# A nanobody against a PadR-type regulator

The target's only cysteine sits in a loop between a lysine and a serine, just ahead of a helix. That loop and helix form part of a binding site on the PadR N-terminal domain-containing transcription regulator of a Micrarchaeota archaeon. Our binder is a nanobody.

Target: MRKTTKPFKRLKRHLTSENLWLPIMSIIRKDGEAYAYALPDEMERRFGFKCSRVMVYIVLHMLEGQKLIKSAEKGRRKYYRLTKDGSDTLDAAKQYLKMLSSSL

Starting design: QVQLVETGGGLVQAGGSLRLSCAASGNISSFYALGWFRQAPGKQRELVAAILGSGKTIYADSVKGRFTISRDNTKGSVYLQMNSLKPEDTAVYYCAASWLTEDGDPEEYWGRGTQVTVSS

Modelled complex:
Amino acid sequence: MRKTTKPFKRLKRHLTSENLWLPIMSIIRKDGEAYAYALPDEMERRFGFKCSRVMVYIVLHMLEGQKLIKSAEKGRRKYYRLTKDGSDTLDAAKQYLKMLSSSL
Amino acid sequence: QVQLVETGGGLVQAGGSLRLSCAASGNISSFYALGWFRQAPGKQRELVAAILGSGKTIYADSVKGRFTISRDNTKGSVYLQMNSLKPEDTAVYYCAASWLTEDGDPEEYWGRGTQVTVSS
């Protein structure tokens, strides 16, 4: 199908741009750590959607406040890693999405 | 189609106060986030404070208790009240907004920035 319908666009938005923690935490875990500046480009490359840099910074702040990620500074750059709770949360999300997909 | 312009920056002594204003040239009533970011020379841009569409406010740990973000619903303006300023608050401060278009594509707008310099 070459056209994207409005309901499908809404679904994609809800799974990506409106839930940035999911692609963000996926990138951080797969790479071991992530640099905030690079995340928008990595999300477009890996997940095929454009995202707001404003929202990336806000979501990173909230995830750190919830102790799902933690930051460290190396030189003049700030990097993020998943905590154990963050990694467990990502696993739970993947399992949940797999279950939903099987029931469709 | 939205332009953001910051005003209120300047030179201030440590311990002083400044109030930054952000004027929008379009309708910003439906933003997911409105906020202030800053960038010091040689450092990465960082979040200072934001107001989410829900009304929730967020502050960086380094400014909590000293800075207050607010919004004038009638004028569509966003403000940052900065009290007890420290030399480490010296940076260019940017107003920013984020929202989704009717087609669901993300948009964001950044102001040109205003310099805040805090002398010891």

Every structure and outcome here comes from computation, with no experimental test. Numbering is sequential along each chain, rather than by an antibody scheme. Replacements are always in the binder, and each candidate is compared with the baseline, the best design so far.

## The helix face and neighboring loop

Problem: Gain, loss or no change from A50V+I58M?

Solution: No change is predicted. In CDR2, V50 touches the target's own I58 just as alanine does. M58 adds that residue to its contacts with target H61 and M62, but the extra nonpolar contact brings no evident benefit.

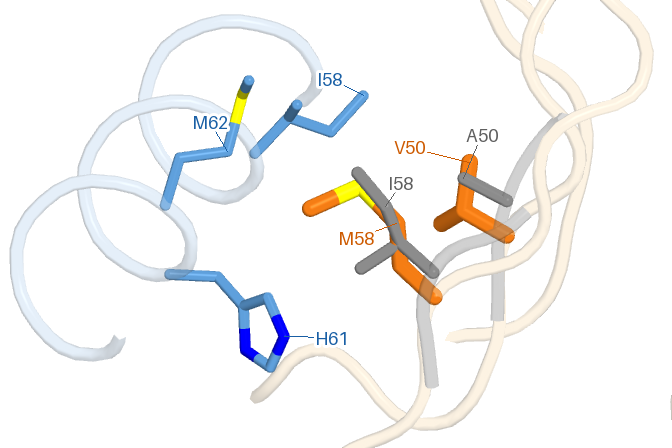
A50V+I58M beside target I58, H61 and M62, with old side chains gray, new ones orange and target residues blue. Here and below, any dashes link polar atoms that lie close in one sampled model; the discussion ignores those that don't recur across predictions.

Problem: Would Y32N+P106E outcompete the baseline?

Solution: Yes, it is predicted to. In CDR1, N32 loses the tyrosine's hydrogen bond to target E18 but still touches M55. In CDR3, P106 merely rests against target K50 and C51, whereas E106 contacts S17, C51, S52 and M55, hydrogen-bonds to S52's side chain and backbone, and pairs backbones with K50. Glutamate offers a carboxylate and the backbone NH that proline lacks, a plausible explanation, though neither replacement is tested alone. Both enter the baseline.

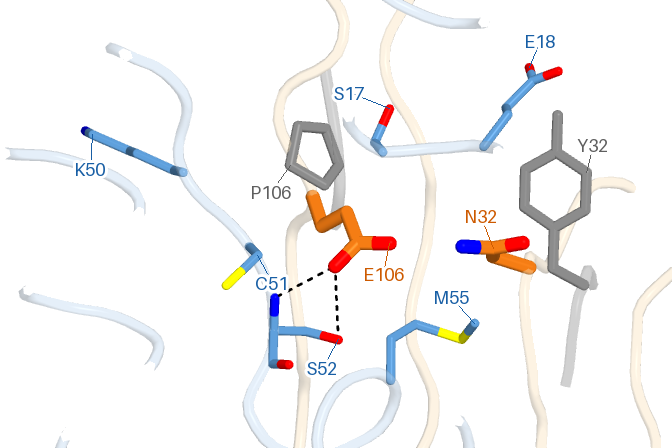
Y32N+P106E with target S17, E18, K50, C51, S52 and M55.

Problem: What does L52F do to the strength of the complex?

Solution: Nothing notable, by prediction. Leucine and phenylalanine at this CDR2 position both lie against target I58, and the ring finds no new partner.

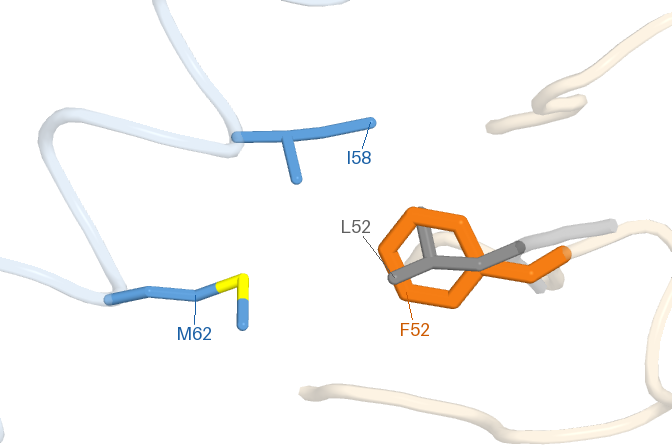
L52F near target I58 and M62.

Problem: In your view, does N32W make the binder stick better?

Solution: No, predicted binding stays roughly level. Tryptophan keeps asparagine's contact with target M55 and reaches E18. Since such different residues fare alike, position 32 seems permissive.

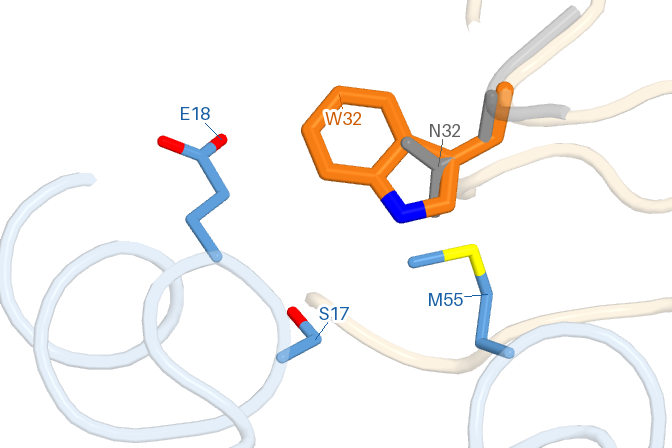
N32W near target S17, E18 and M55.

Problem: How is binding affected by Y59D+E106R?

Solution: Very negatively, the prediction says. In CDR2, D59 loses the backbone hydrogen bond to target H61. R106 bonds to the backbone of target S17 but forfeits the bonds to K50 and S52. Arginine cannot accept hydrogen bonds as a carboxylate does, though either replacement could be responsible.

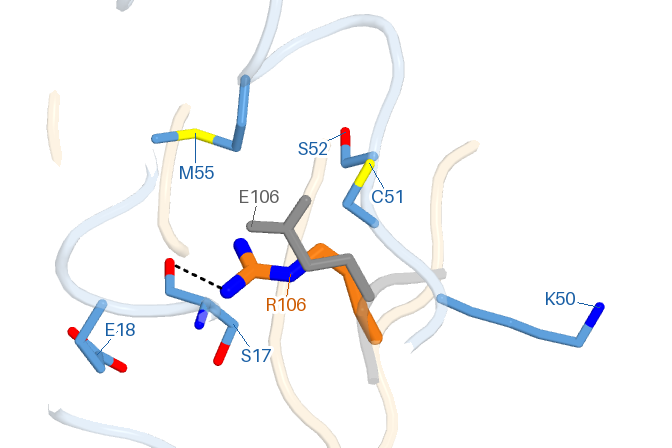
E106R with target S17, K50, C51, S52 and M55.

Problem: Does I58T+E106K bind more tightly or more loosely than the baseline?

Solution: Far more loosely, as modelled. T58 gains a hydrogen bond to target H61 but leaves M62, and K106 retains only the contact with target C51. Both candidates with a positive residue at 106 fare badly, which suggests a poor match to this lysine- and arginine-rich site, although each carries a second replacement.

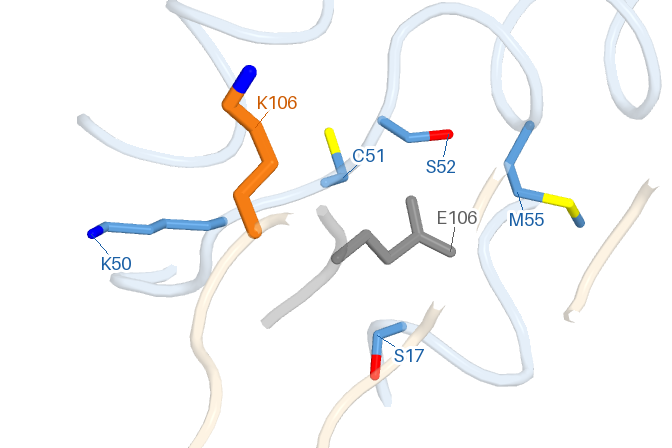
E106K with target S17, K50, C51, S52 and M55.

Problem: Is A33S+S98R a gain, a loss or neither?

Solution: A large predicted loss. Position 33 in CDR1 only grazes the target either way. In CDR3, S98 hydrogen-bonds to target S52 and touches V54; R98 trades those interactions for a salt bridge to E18 and packing on S52 and M55. Binder L100 loses target E18, so the long arginine may disturb its neighbors.

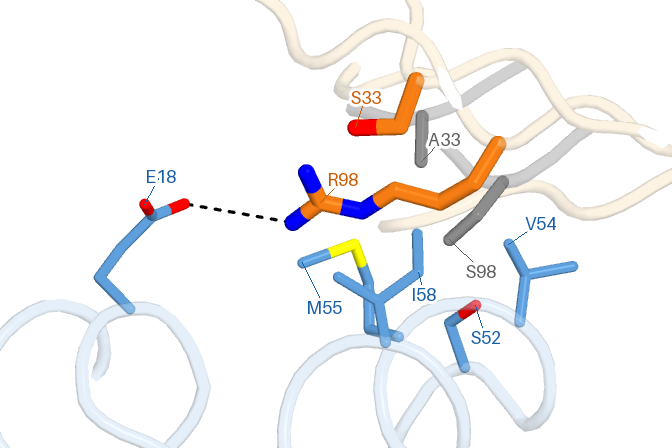
A33S+S98R near target E18, S52, V54 and M55.

Problem: Would I58N beat the baseline in competition for the target?

Solution: Plausibly not; they are predicted to be evenly matched. Asparagine keeps target M62 and lets go of H61, while binder E108 gains a salt bridge to target R53. Position 58 apparently need not be hydrophobic.

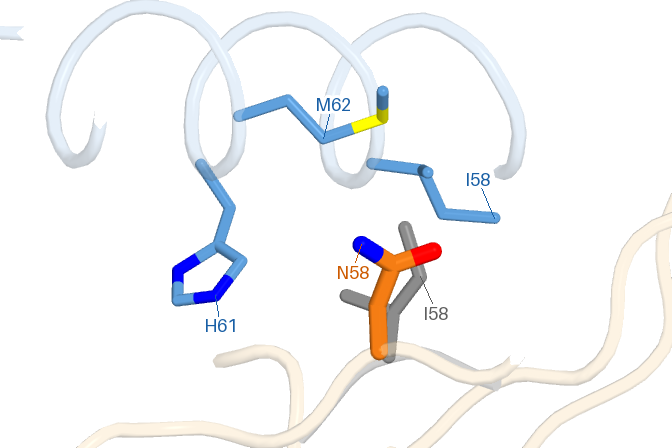
I58N beside target I58, H61 and M62.

Problem: What does A33F do to the complex?

Solution: It greatly weakens the predicted binding. Alanine scarcely reaches the helix, while phenylalanine presses on target V54 and M55. Binder N32 loses target M55 and framework F37 loses target Y57, suggesting that the ring props the surfaces apart.

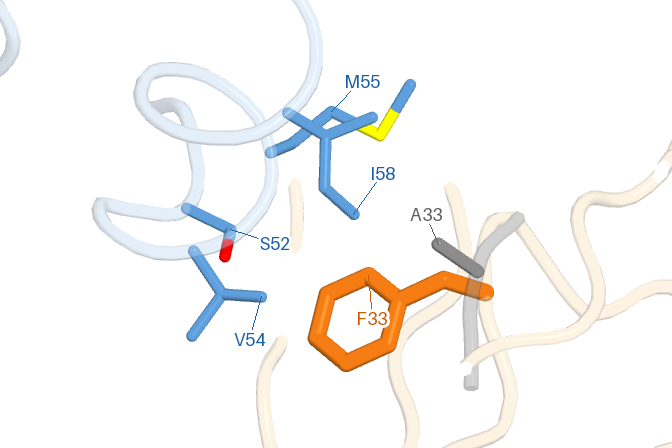
A33F near target S52, V54, M55 and I58.

Problem: Does Y59F help the binder hold on?

Solution: No, the computed binding stays about where it is. Residue 59 bonds to target H61 through its backbone, so that bond survives removal of the hydroxyl.

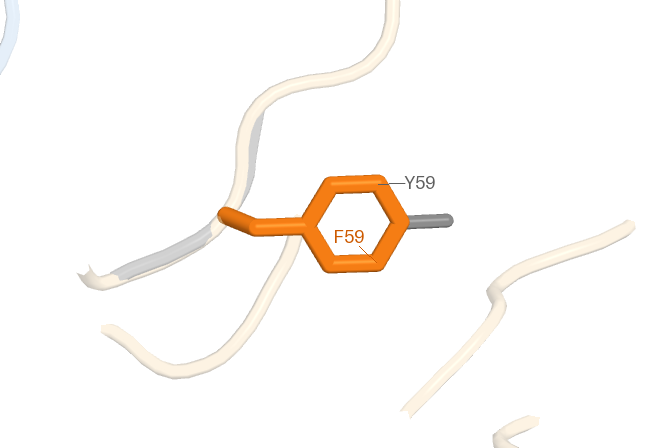
Y59F, with no target residue close enough to draw.

## CDR3 along the target loop

Problem: How does binding respond to D105Y?

Solution: Negatively, in the model. D105 lies against target K50 and hydrogen-bonds to its backbone, whereas tyrosine hardly reaches it. The backbone bonds from binder E102 to target R13 and binder G104 to target S17 also vanish. The aspartate may help position this whole stretch of CDR3.

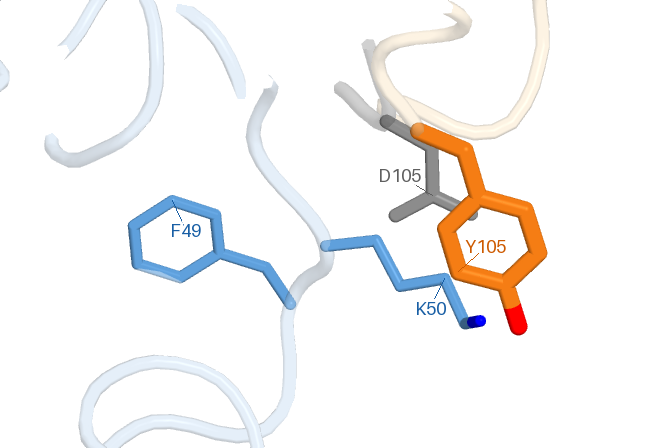
D105Y beside target F49 and K50.

Problem: Is binding tighter or looser with S98I+D105N?

Solution: Much looser, by prediction. N105 preserves aspartate's contacts with target K50 but lacks its charge. I98 touches target S52, V54 and M55 but cannot make serine's hydrogen bond, and binder E106 also loses a bond to S52. Crowding at 98, lost charge at 105, or both could be the cause.

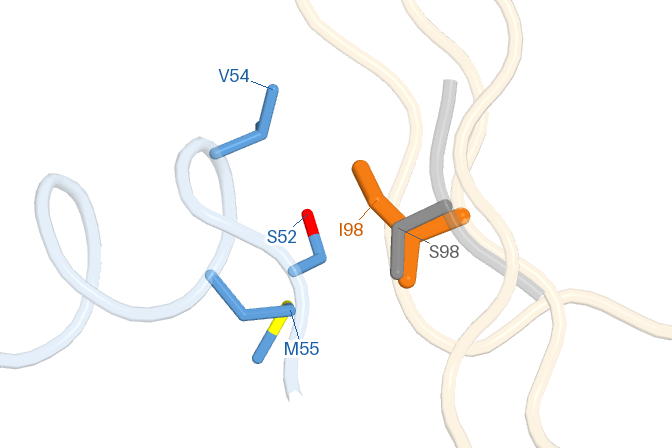
S98I with target S52, V54 and M55.

Problem: Gain, loss or no change from T101L?

Solution: A predicted gain. Threonine and leucine at this CDR3 position both barely brush target R13, and a few interactions disappear elsewhere, including binder S98's hydrogen bond to target S52. The contacts do not explain the improvement. L101 joins the baseline.

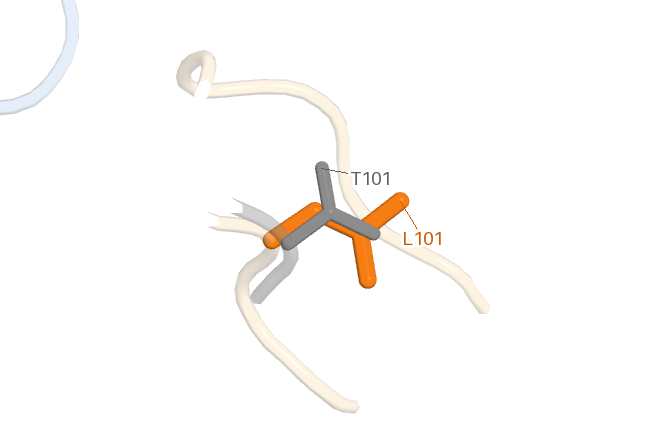
T101L, with no target residue near enough to show.

Problem: Would D105F+E108D outcompete this baseline?

Solution: No, it is expected to lose. In CDR3, D108 keeps glutamate's bonds to the backbone of target R53 and V54 and adds one to S52. F105, however, abandons target K50, and binder L100 and E102 lose target R13. The resemblance to D105Y points toward the ring at 105, without proving it.

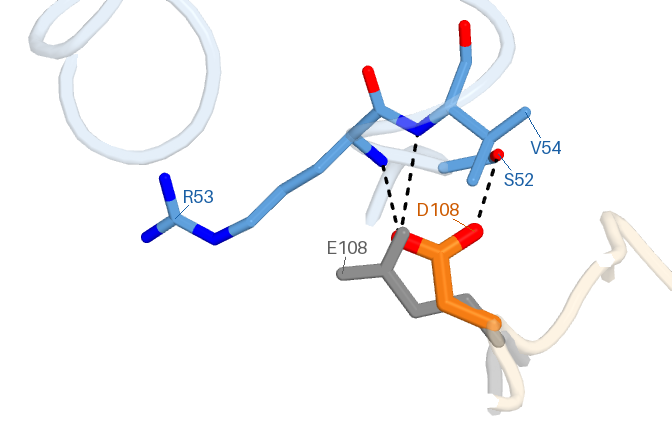
E108D with target S52, R53 and V54.

## CDR2 and the tip of CDR3

Problem: What does I58L do to the strength of binding?

Solution: Nothing notable is predicted. Leucine keeps target M62 and drops H61, as asparagine does, again suggesting a tolerant position.

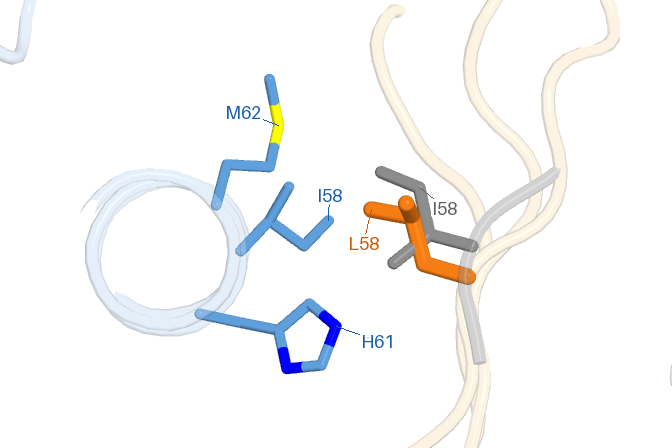
I58L beside target I58, H61 and M62.

Problem: Would you expect L52I+G104R to stick better?

Solution: No, predicted binding is far worse. I52 still touches target I58. R104 loses glycine's backbone bond to target S17 and finds no lasting partner, while binder E106 loses target K50 and C51. The loop may need glycine's small size or flexibility, though this pair cannot establish that.

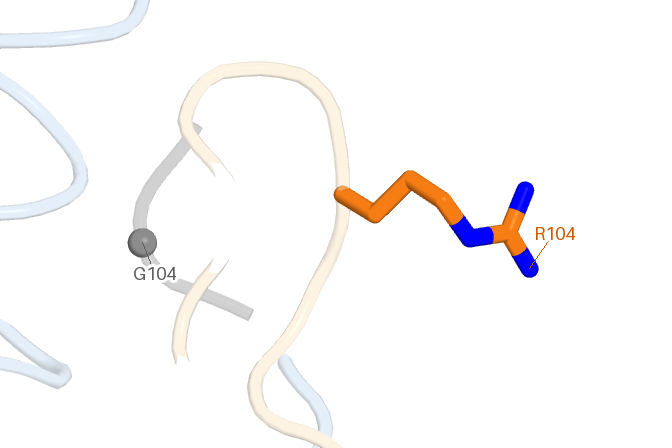
G104R, with the old binder laid onto the new pose and no target residue close enough to draw.

Problem: How is binding affected by A96V+E102D?

Solution: The predicted effect is strongly negative. At the base of CDR3, V96 packs against target V54, which alanine only skims. D102 keeps glutamate's backbone bond to target R13. With no contact lost, the cause is unclear; crowding by valine and the shorter reach of aspartate are both possibilities.

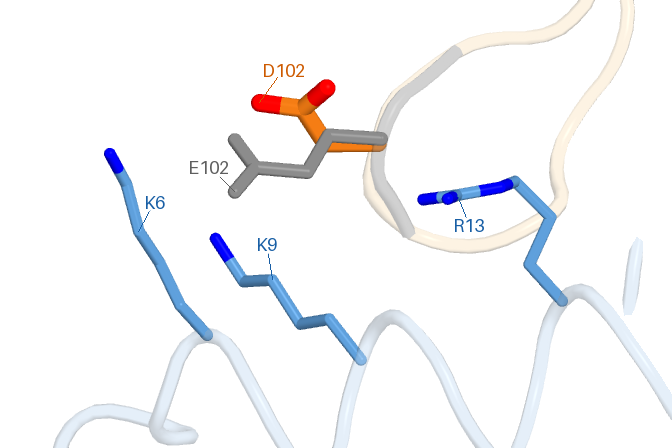
E102D near target K6, K9 and R13.

Problem: Does G104F bind more tightly or more loosely?

Solution: Far more loosely, according to the model. The ring packs on target K12, R13 and F49, but the backbone bond to S17 goes, as does binder E102's bond to target R13. This single replacement supports the inference that a bulky side chain at 104 unseats the loop.

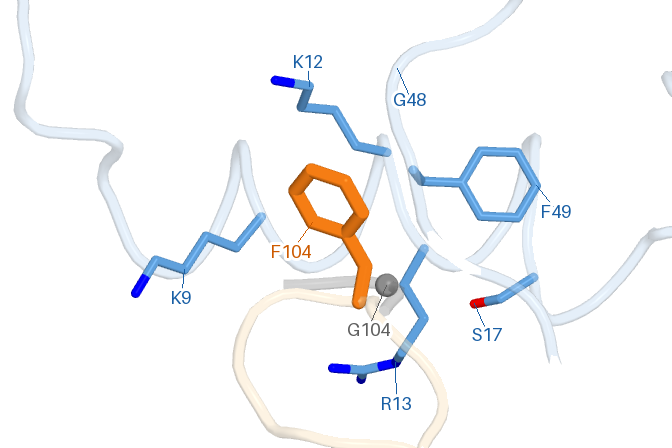
G104F among target K12, R13, S17 and F49.

Problem: Do we gain or lose with E102Y+D105Y?

Solution: We lose heavily, by prediction. Y102 gives up the bond to target R13, Y105 barely meets target K50, and binder G104 lets go of target S17. A new salt bridge from binder D103 to target K9 does not compensate. Removing two acids beside a basic surface probably hurts, and D105Y is already unfavorable alone.

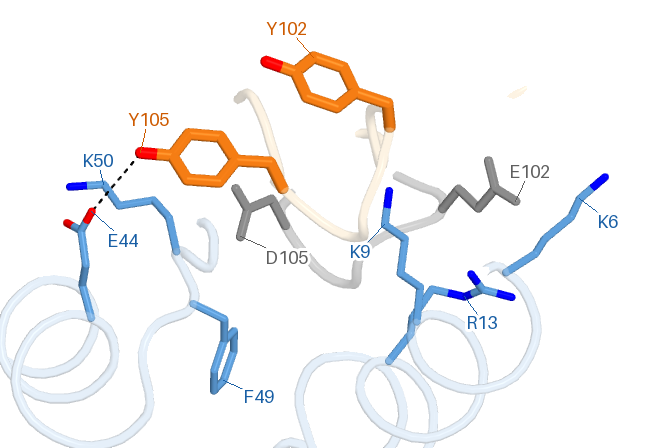
E102Y+D105Y near target K6, K9, R13, F49 and K50.

## The whole interface

The best design carries Y32N+T101L+P106E. It is predicted to bind far better than the starting design, with a confidently modelled interface.

Final design: QVQLVETGGGLVQAGGSLRLSCAASGNISSFNALGWFRQAPGKQRELVAAILGSGKTIYADSVKGRFTISRDNTKGSVYLQMNSLKPEDTAVYYCAASWLLEDGDEEEYWGRGTQVTVSS

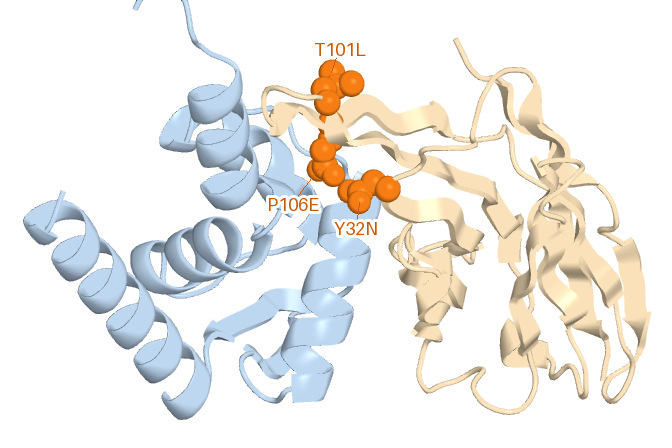
The final complex, with the target pale blue, the binder pale orange and side chains that differ from the start as orange spheres.

What does this target want? The predictions favor a nonpolar surface against its helix. Binder F37, L47, A50, L52 and W110 together cover target V54, Y57, I58 and H61, while binder Y59 bonds to H61 through its backbone. Binder positions 32, 52, 58 and 59 tolerate some variation, with no predicted benefit from the alternatives tried alone.

They also favor an acidic CDR3 rich in hydrogen bonds: E106 at target K50 and S52, D105 at target K50, and E108 at the backbone of target R53 and V54. Binder E102 and G104 hold target R13 and S17 through backbone bonds, with binder L100 packed on target R13 and E18. Leucine is preferred to threonine at 101, for reasons unknown.

The clearest things to avoid are aromatic rings at binder positions 33, 104 and 105. Paired replacements also argue, less firmly, against positive charge at 106, larger residues at 96 or 98, and replacing E102. Across these predictions, added packing is a poor trade when it disturbs the hydrogen bonds that seat CDR3.